# Substitutions in a nanobody modelled against a Euplotes harpa CRAL-TRIO domain-containing protein

Target sequence: MANKTYDAITEHKAFVSTNLPPNISGLEKYHDSGIFYICNRDHCFRPVLVLDLGKLLKSEIEEEEILRYTIFIIEWLINNAMVPGKIENWFVIVDCANLGFTKIPRAKMRRVINTMRNVYRGRLYRVGMINMTMMLRIVLSTVHAFIDQFTAKKMFTYGSNYQEFLKTHIDAGKLEEKFGGTYPTITEEFFLPHLD

Starting nanobody sequence: QVQLQESGGGLVQAGGSLRLSCAASGQTSGVAHMGWFRQAPGKEREFVALINRNRGKRYYADSVQGRFTISRDNAETTVYLQMNSLKPEDTAVYYCAALSLLDTELLDFEFYWGQGTQVTVSS

Structure prediction before any mutation:
């Protein structure tokens, strides 16, 4: 455990030093894809991140590219939008709509998930997985025993009945209309951080 | 590899019953769930029922809840779908499915499919 954690931190620092800003060269076509973006803050001023798994599945973005893109967004948040000692974690919405019954983009997400678990441990406040099909719930229940208990306690899963959960954490004026709020649904300029 | 063999399909009148069976063979030690999907002509394959291999938890699509019952044998290599109160809209090719975990550290999994068995419900 300790050796894998140390190795992951060392590997991450080497990767970050070569990819933080402006090292998103070659990823410009994904800036407005809407796959992964920042949309406002929750009640406690934690950044809200949105991951659209359907768009990720349909895209041609490769595993390395989504890792670089994710790390860029997250490191920007840490350095520019978070306050040590006060705002140190984020809330994530994972939209599982449009995945089909067996198409989970796990190959694209494998390194991102490992990086979040090993390098950014403690940065996740909660993740709401919404629009889950019955099939995805069965898959998640199958792998749930292999997710560490700390992470598992932060995961909340919903089918279509998720809006009250999100509104418990995020003011309706900060939550996109597509998720049941009153904030205009973002359709362009996803790369720009939509904060406050 | 997991190989799945279905049986028990056929023609039945509305209101009738059928029982489907599916036997799994090959590398079954990683199989976590077994069950059934179906595909009607011109439609996408849809979930019907699954059962957890070890603990026996059962999952049903809303359209079959209360009419269909999934079960397993003691050896946990065969699953059954008891289909009661059949309706014409239940007409489809029924596919046995197995969800297998391939790598627990990578959270990698695979679905395996049988060749399908036809169920036809006449009005």
């Amino acid at each position: 455990m300790a050796n894998k954690t140390y190795d992951a931190i060392t590997e991450h620092k080497a990767f970050v030093s070569t990819n933080l800003p402006p090292n998103i060269s070659g990823l410009e076509k994904y800036h407005d894809s809407g796959i992964f973006y920042i949309c406002n803050r929750d009640h406690c001023f934690r950044p809200v991140l949105v991951l659209d798994l359907g768009k990720l599945l349909k895209s041609e973005i490769e595993e390395e590219e989504i890792l670089r893109y994710t790390i860029f967004i997250i490191e920007w948040l840490i350095n520019n939008a978070m306050v040590p000692g006060k705002i140190e974690n984020w809330f994530v919405i994972v939209d599982c709509a449009n995945l089909g019954f067996t198409k989970i983009p796990r190959a694209k997400m494998r390194r991102v998930i490992n990086t979040m678990r090993n390098v950014y441990r403690g940065r996740l406040y909660r993740v709401g997985m919404i629009n889950m099909t019955m099939m995805l719930r069965i898959v998640l229940s199958t792998v749930h025993a292999f997710i560490d208990q700390f992470t598992a306690k932060k995961m909340f899963t919903y089918g279509s009945n998720y809006q009250e959960f999100l509104k418990t954490h995020i003011d309706a004026g900060k939550l996109e209309e597509k998720f049941g709020g009153t904030y205009p649904t973002i359709t362009e300029e996803f790369f720009l951080p939509h904060l406050d | 590899q997991v190989q799945l063999q279905e049986s028990g399909g056929g023609l039945v009148q509305a209101g009738g019953s059928l029982r489907l069976s599916c036997a799994a063979s090959g590398q079954t030690s990683g199989v976590a769930h077994m069950g059934w999907f179906r595909q009607a002509p011109g439609k996408e394959r849809e979930f019907v029922a699954l059962i957890n291999r070890n603990r026996g938890k059962r999952y049903y699509a809303d359209s079959v809840q209360g009419r269909f019952t999934i079960s397993r044998d003691n050896a946990e290599t065969t699953v059954y779908l008891q289909m009661n109160s059949l309706k014409p809209e239940d007409t489809a090719v029924y596919y046995c499915a197995a969800l297998s975990l391939l790598d627990t550290e990578l959270l990698d999994f695979e679905f395996y499919w049988g060749q399908g068995t036809q169920v036809t419900v006449s009005s």

The site on this CRAL-TRIO domain-containing protein was a largely hydrophobic helical surface, running from target Met134 to Phe146 and bordered by target Phe101, Arg106 and Arg110. The binder covered it with CDR3, helped by CDR1, CDR2 and framework residues. Numbering is sequential along each chain and follows no antibody scheme.

All structures and binding outcomes here were computed, not measured. Each step was compared with the parent sequence, the best design up to that point.

## Step 1: aspartate 108 to phenylalanine, phenylalanine 109 to valine

With phenylalanine 108 and valine 109 in CDR3, the binder was predicted to bind about as tightly as the parent sequence, which was retained. Position 108 traded its salt bridge with target Arg106 for packing. Val109 kept target Val139 but lost Ile104 and Arg106. New contacts elsewhere may have compensated.

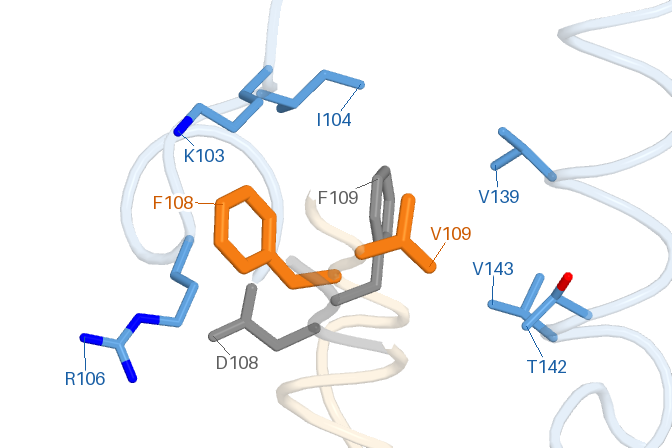
Aspartate 108 to phenylalanine and phenylalanine 109 to valine near target Arg106 and Val139, with old side chains gray, new ones orange and target residues blue. Throughout, dashed lines are the polar contacts of just the one model drawn; the description keeps to bonds found in a majority of the models.

## Step 2: leucine 101 to tyrosine, phenylalanine 111 to arginine

The result of tyrosine 101 and arginine 111 was a sharp deterioration in predicted binding, and both were discarded. In CDR3, Leu101 had rested on target Thr142 and Phe146, and Phe111 on target Thr102 and Met135. The variant could not be placed reliably, leaving the cause unresolved.

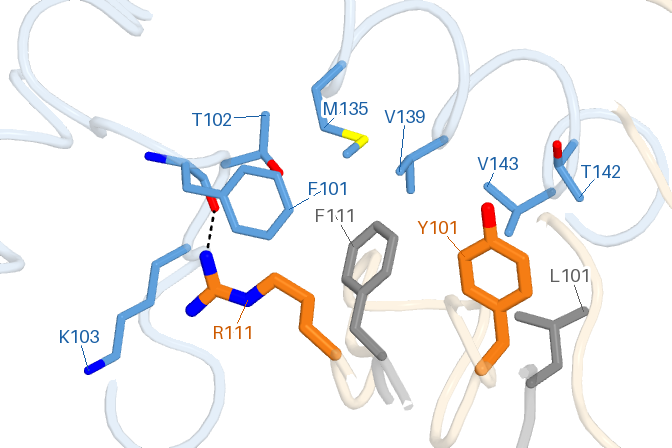
Leucine 101 to tyrosine and phenylalanine 111 to arginine near target Met135 and Thr142.

## Step 3: leucine 107 to tyrosine

Tyrosine at CDR3 position 107 was an upgrade to predicted binding and entered the parent sequence. Leucine had touched only target Val143. Tyrosine also reached Leu140 and His144, hydrogen-bonding to the latter, while binder Glu105 gained a salt bridge with target Arg117. The larger ring probably covered more of the helix.

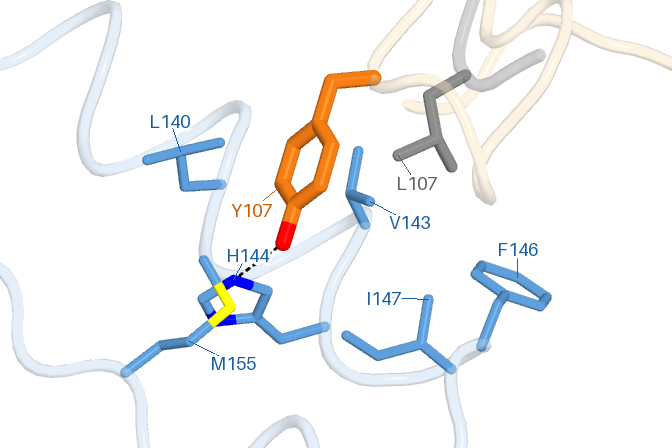
Leucine 107 to tyrosine near target Leu140, Val143 and His144.

## Step 4: tyrosine 107 to isoleucine

With isoleucine at 107, the binder was expected to bind more loosely, so tyrosine stayed. Contact shrank back to target Val143, and binder Glu105 lost its salt bridge. Hydrophobicity without the ring's reach appeared insufficient.

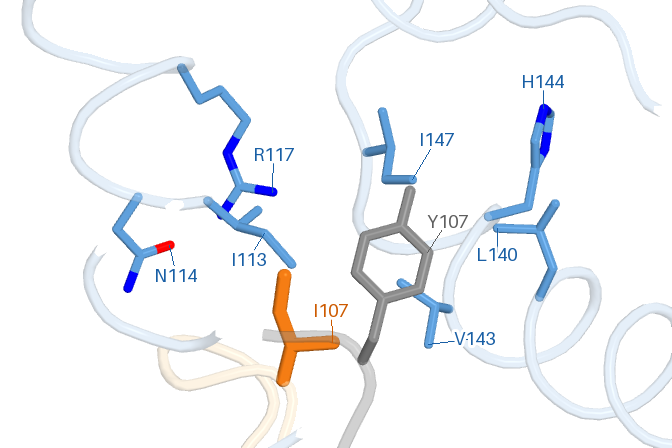
Tyrosine 107 to isoleucine near target Leu140, Val143 and His144.

## Step 5: leucine 106 to tyrosine, aspartate 108 to glutamate, phenylalanine 109 to valine

For tyrosine 106, glutamate 108 and valine 109 together, predicted binding improved, and all were carried forward. Leu106 had met only target Arg110, whereas tyrosine added Ile113 and Asn114, with a hydrogen bond to Asn114. The longer acid at 108 switched its salt bridge from target Arg106 to Arg110, which also paired with binder Asp103. Val109 retained only target Val139. This step alone could not apportion the credit.

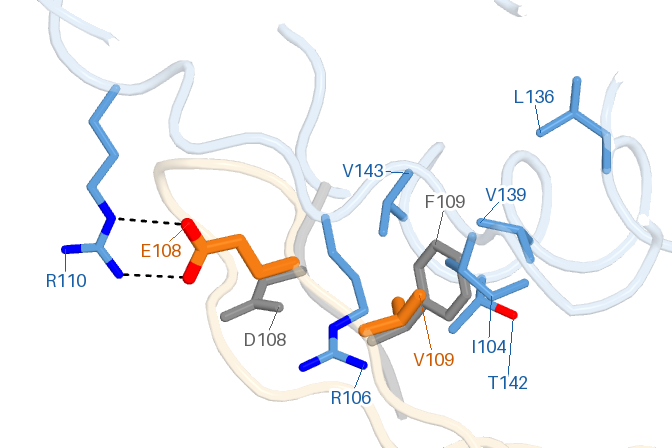
Aspartate 108 to glutamate and phenylalanine 109 to valine near target Arg106, Arg110 and Val139.

## Step 6: tyrosine 59 to aspartate, tyrosine 106 to histidine, tyrosine 107 to phenylalanine

Aspartate 59, histidine 106 and phenylalanine 107 amounted to a large downgrade in modelled binding and were rejected. CDR2 position 59 lost target Ile138, and His106 kept only target Arg110. Tyr107 had by then shifted to hydrogen-bond with target Arg117; phenylalanine, lacking the hydroxyl, preserved the packing but not that bond. Any of these losses could have contributed.

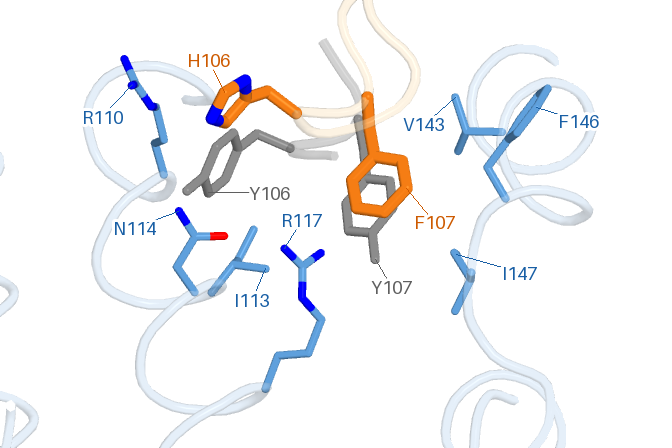
Tyrosine 106 to histidine and tyrosine 107 to phenylalanine near target Arg110, Asn114 and Arg117.

## Step 7: leucine 99 to threonine, valine 109 to isoleucine

Carrying threonine 99 and isoleucine 109, the binder was predicted to bind far more loosely, and neither was kept. Both CDR3 positions still touched target Val139, and Thr99 added Met135, so local contacts explained little. Binder Leu101 and Tyr107 lost target Phe146, suggesting an unfavorable loop shift.

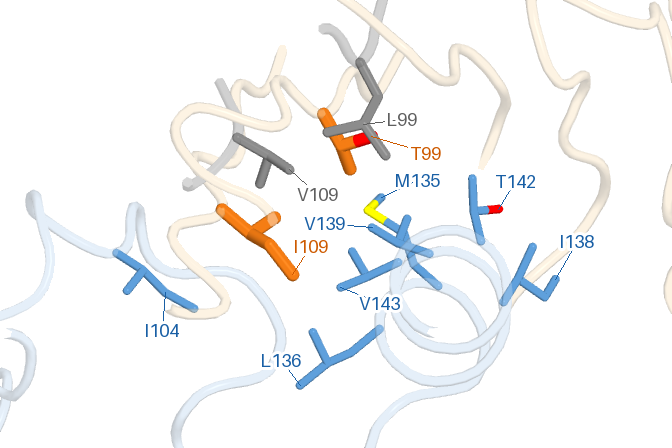
Leucine 99 to threonine and valine 109 to isoleucine near target Met135 and Val139.

## Step 8: threonine 104 to serine, tyrosine 106 to tryptophan, valine 109 to tyrosine

With serine 104, tryptophan 106 and tyrosine 109, computed binding deteriorated greatly, and the parent sequence stood. Ser104 kept target Phe146, and Tyr109 added target Arg106. Trp106 gained a backbone hydrogen bond to target Arg106 but lost Ile113 and the hydrogen bond to Asn114. Binder Asp103 and Glu110 lost their salt bridges, perhaps because the bulkier rings displaced the loop.

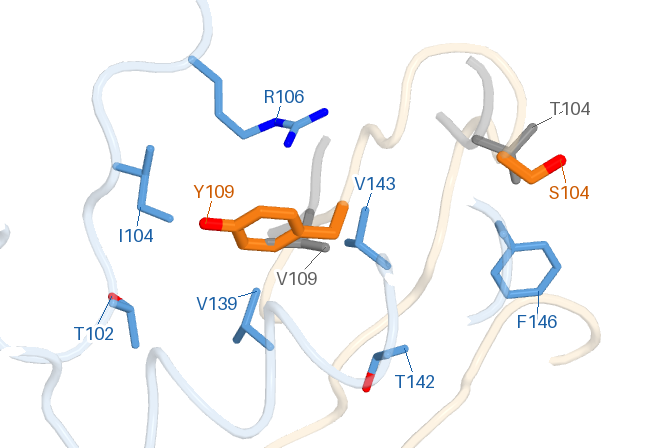
Threonine 104 to serine and valine 109 to tyrosine near target Arg106, Val139 and Phe146.

## Step 9: threonine 104 to lysine, phenylalanine 111 to tryptophan

Lysine 104 and tryptophan 111 represented an upgrade to predicted binding and joined the parent sequence. Their partners were unchanged: target Phe146 for position 104, and target Ile104 and Met135 for position 111. Binder framework Trp113 lost target Phe101. The larger side chains may have covered their partners more fully, but the contacts did not establish a cause.

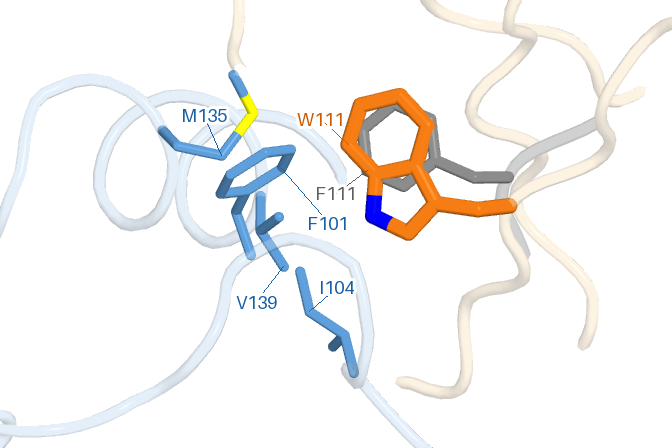
Phenylalanine 111 to tryptophan near target Ile104 and Met135.

## Step 10: leucine 99 to tyrosine

With tyrosine at 99, the binder was expected to bind much more loosely, so leucine remained. The ring kept target Val139 and added Thr142, so lost contact was not the explanation. The position may require leucine's particular size and nonpolar shape.

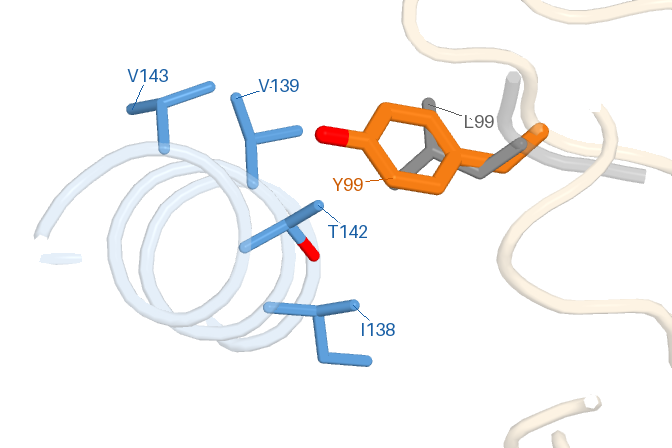
Leucine 99 to tyrosine near target Val139 and Thr142.

## Step 11: serine 100 to alanine, tyrosine 107 to leucine

The outcome for alanine 100 and leucine 107 was poorer predicted binding, and both were dropped. CDR3 position 100 had no stable partner before or after. Leu107 kept target Val143, Phe146 and Ile147 but missed Ile113, which tyrosine now reached. This agreed with the earlier preference for tyrosine, although an indirect effect of alanine remained possible.

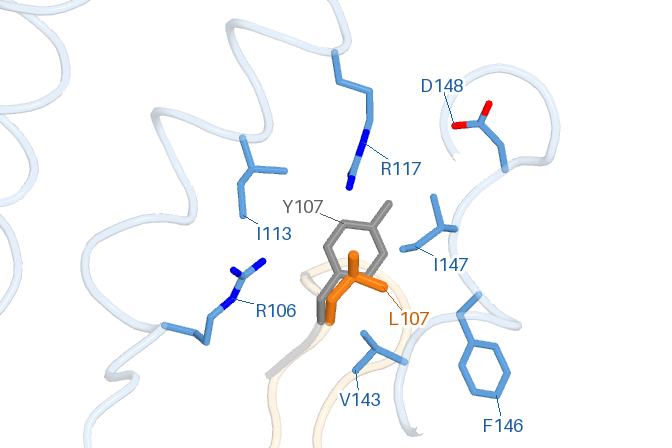
Tyrosine 107 to leucine near target Ile113, Val143, Phe146 and Ile147.

## Step 12: tyrosine 59 to lysine, leucine 99 to phenylalanine, leucine 101 to tryptophan

Lysine 59, phenylalanine 99 and tryptophan 101 were a severe downgrade to modelled binding and were not adopted. The original residues had covered target Met134 and Ile138, Val139, and Phe146, respectively. No dependable binding arrangement emerged, so crowding by the rings and a charge beside nonpolar surface remained conjectures.

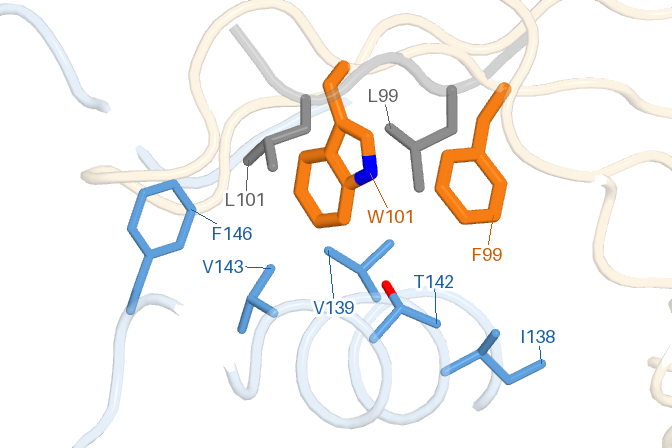
Leucine 99 to phenylalanine and leucine 101 to tryptophan near target Val139 and Phe146.

## Step 13: tyrosine 106 to leucine

With leucine restored at 106, the binder was predicted to bind more loosely, and tyrosine was retained. Leucine held target Arg110 but lost Ile113 and Asn114, including the hydrogen bond. This isolated a contribution from Tyr106, probably its combination of ring packing and polar bonding.

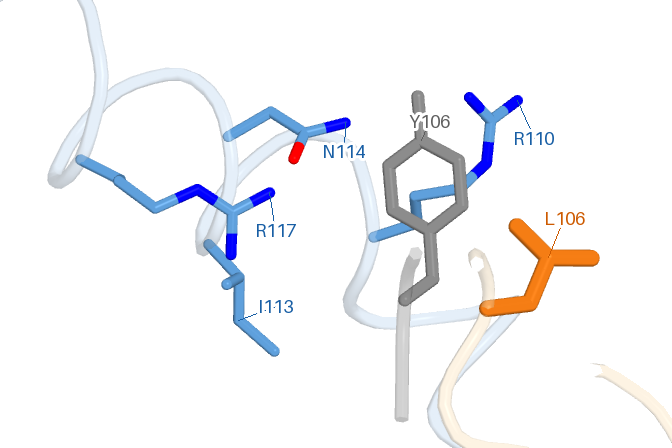
Tyrosine 106 to leucine near target Arg110, Ile113 and Asn114.

## Step 14: tyrosine 107 to asparagine

For asparagine at 107, predicted binding deteriorated steeply, and the substitution was discarded. The small polar side chain kept target Val143 but lost Ile113, Phe146 and Ile147. Binder Asp103 also lost its salt bridge to target Arg110, and Glu105 its backbone hydrogen bond to target Arg117, suggesting that tyrosine had steadied the surrounding loop.

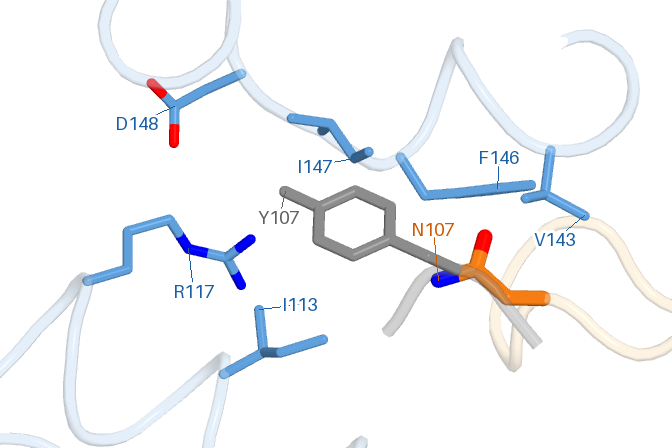
Tyrosine 107 to asparagine near target Ile113, Val143, Phe146 and Ile147.

## Step 15: histidine 33 to leucine, leucine 99 to lysine, tyrosine 106 to aspartate

Leucine 33, lysine 99 and aspartate 106 constituted a large downgrade to computed binding, leaving the parent sequence unchanged. No credible complex was obtained. Leucine could not reproduce the hydrogen bond from CDR1 His33 to target Thr142, and charges replaced the side chains packed against target Val139 and Ile113. Their separate effects were unknown.

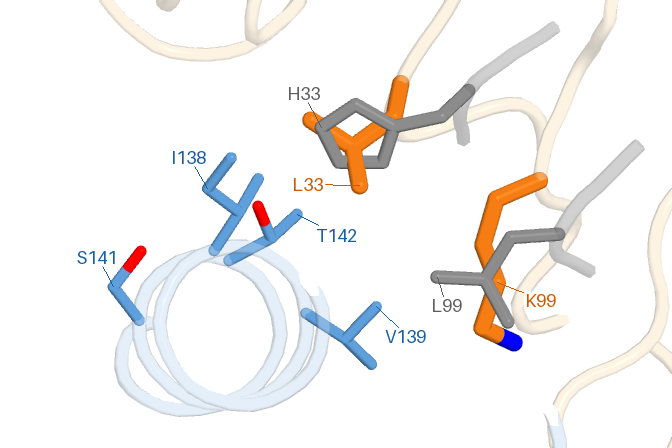
Histidine 33 to leucine and leucine 99 to lysine near target Ile138, Val139 and Thr142.

## Final design and target preferences

The best design came from step 9 and carried Lys104, Tyr106, Tyr107, Glu108, Val109 and Trp111. It was predicted to bind far better than the starting nanobody, with moderate confidence in the modelled interface.

Final sequence: QVQLQESGGGLVQAGGSLRLSCAASGQTSGVAHMGWFRQAPGKEREFVALINRNRGKRYYADSVQGRFTISRDNAETTVYLQMNSLKPEDTAVYYCAALSLLDKEYYEVEWYWGQGTQVTVSS

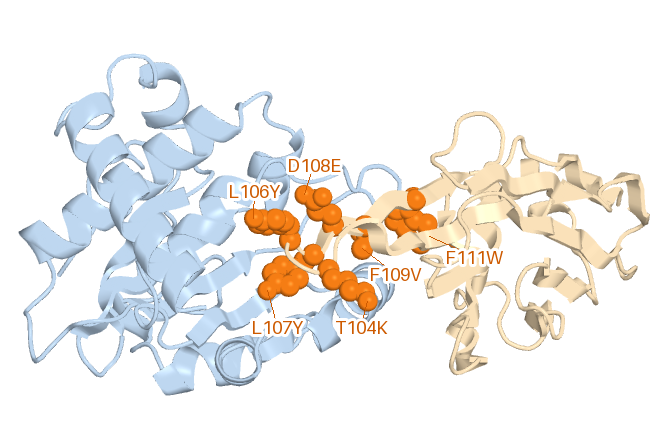
The final complex, with the target pale blue, the binder pale orange and side chains differing from the start as orange spheres.

The predictions most clearly favored tyrosine at binder positions 106 and 107. The former bridged target Arg110, Ile113 and Asn114, and the latter covered target Ile113, Val143, Phe146 and Ile147. Binder Leu99 and Leu101 lay on target Val139 and Phe146, while Phe37, Phe47, Leu50, Tyr59 and Trp111 covered the nonpolar surface around target Met135. Acids at binder positions 103, 105, 108 and 110 met the target's basic rim of Lys4, Arg106 and Arg110. Glu108, Val109, Lys104 and Trp111 were favored only in combinations.

The predictions argued against aliphatic replacements for Tyr106 or Tyr107, and especially against a small polar residue at 107. Every variant altering Leu99, Leu101 or Tyr59 was also strongly disfavored, although only leucine 99 to tyrosine was examined alone.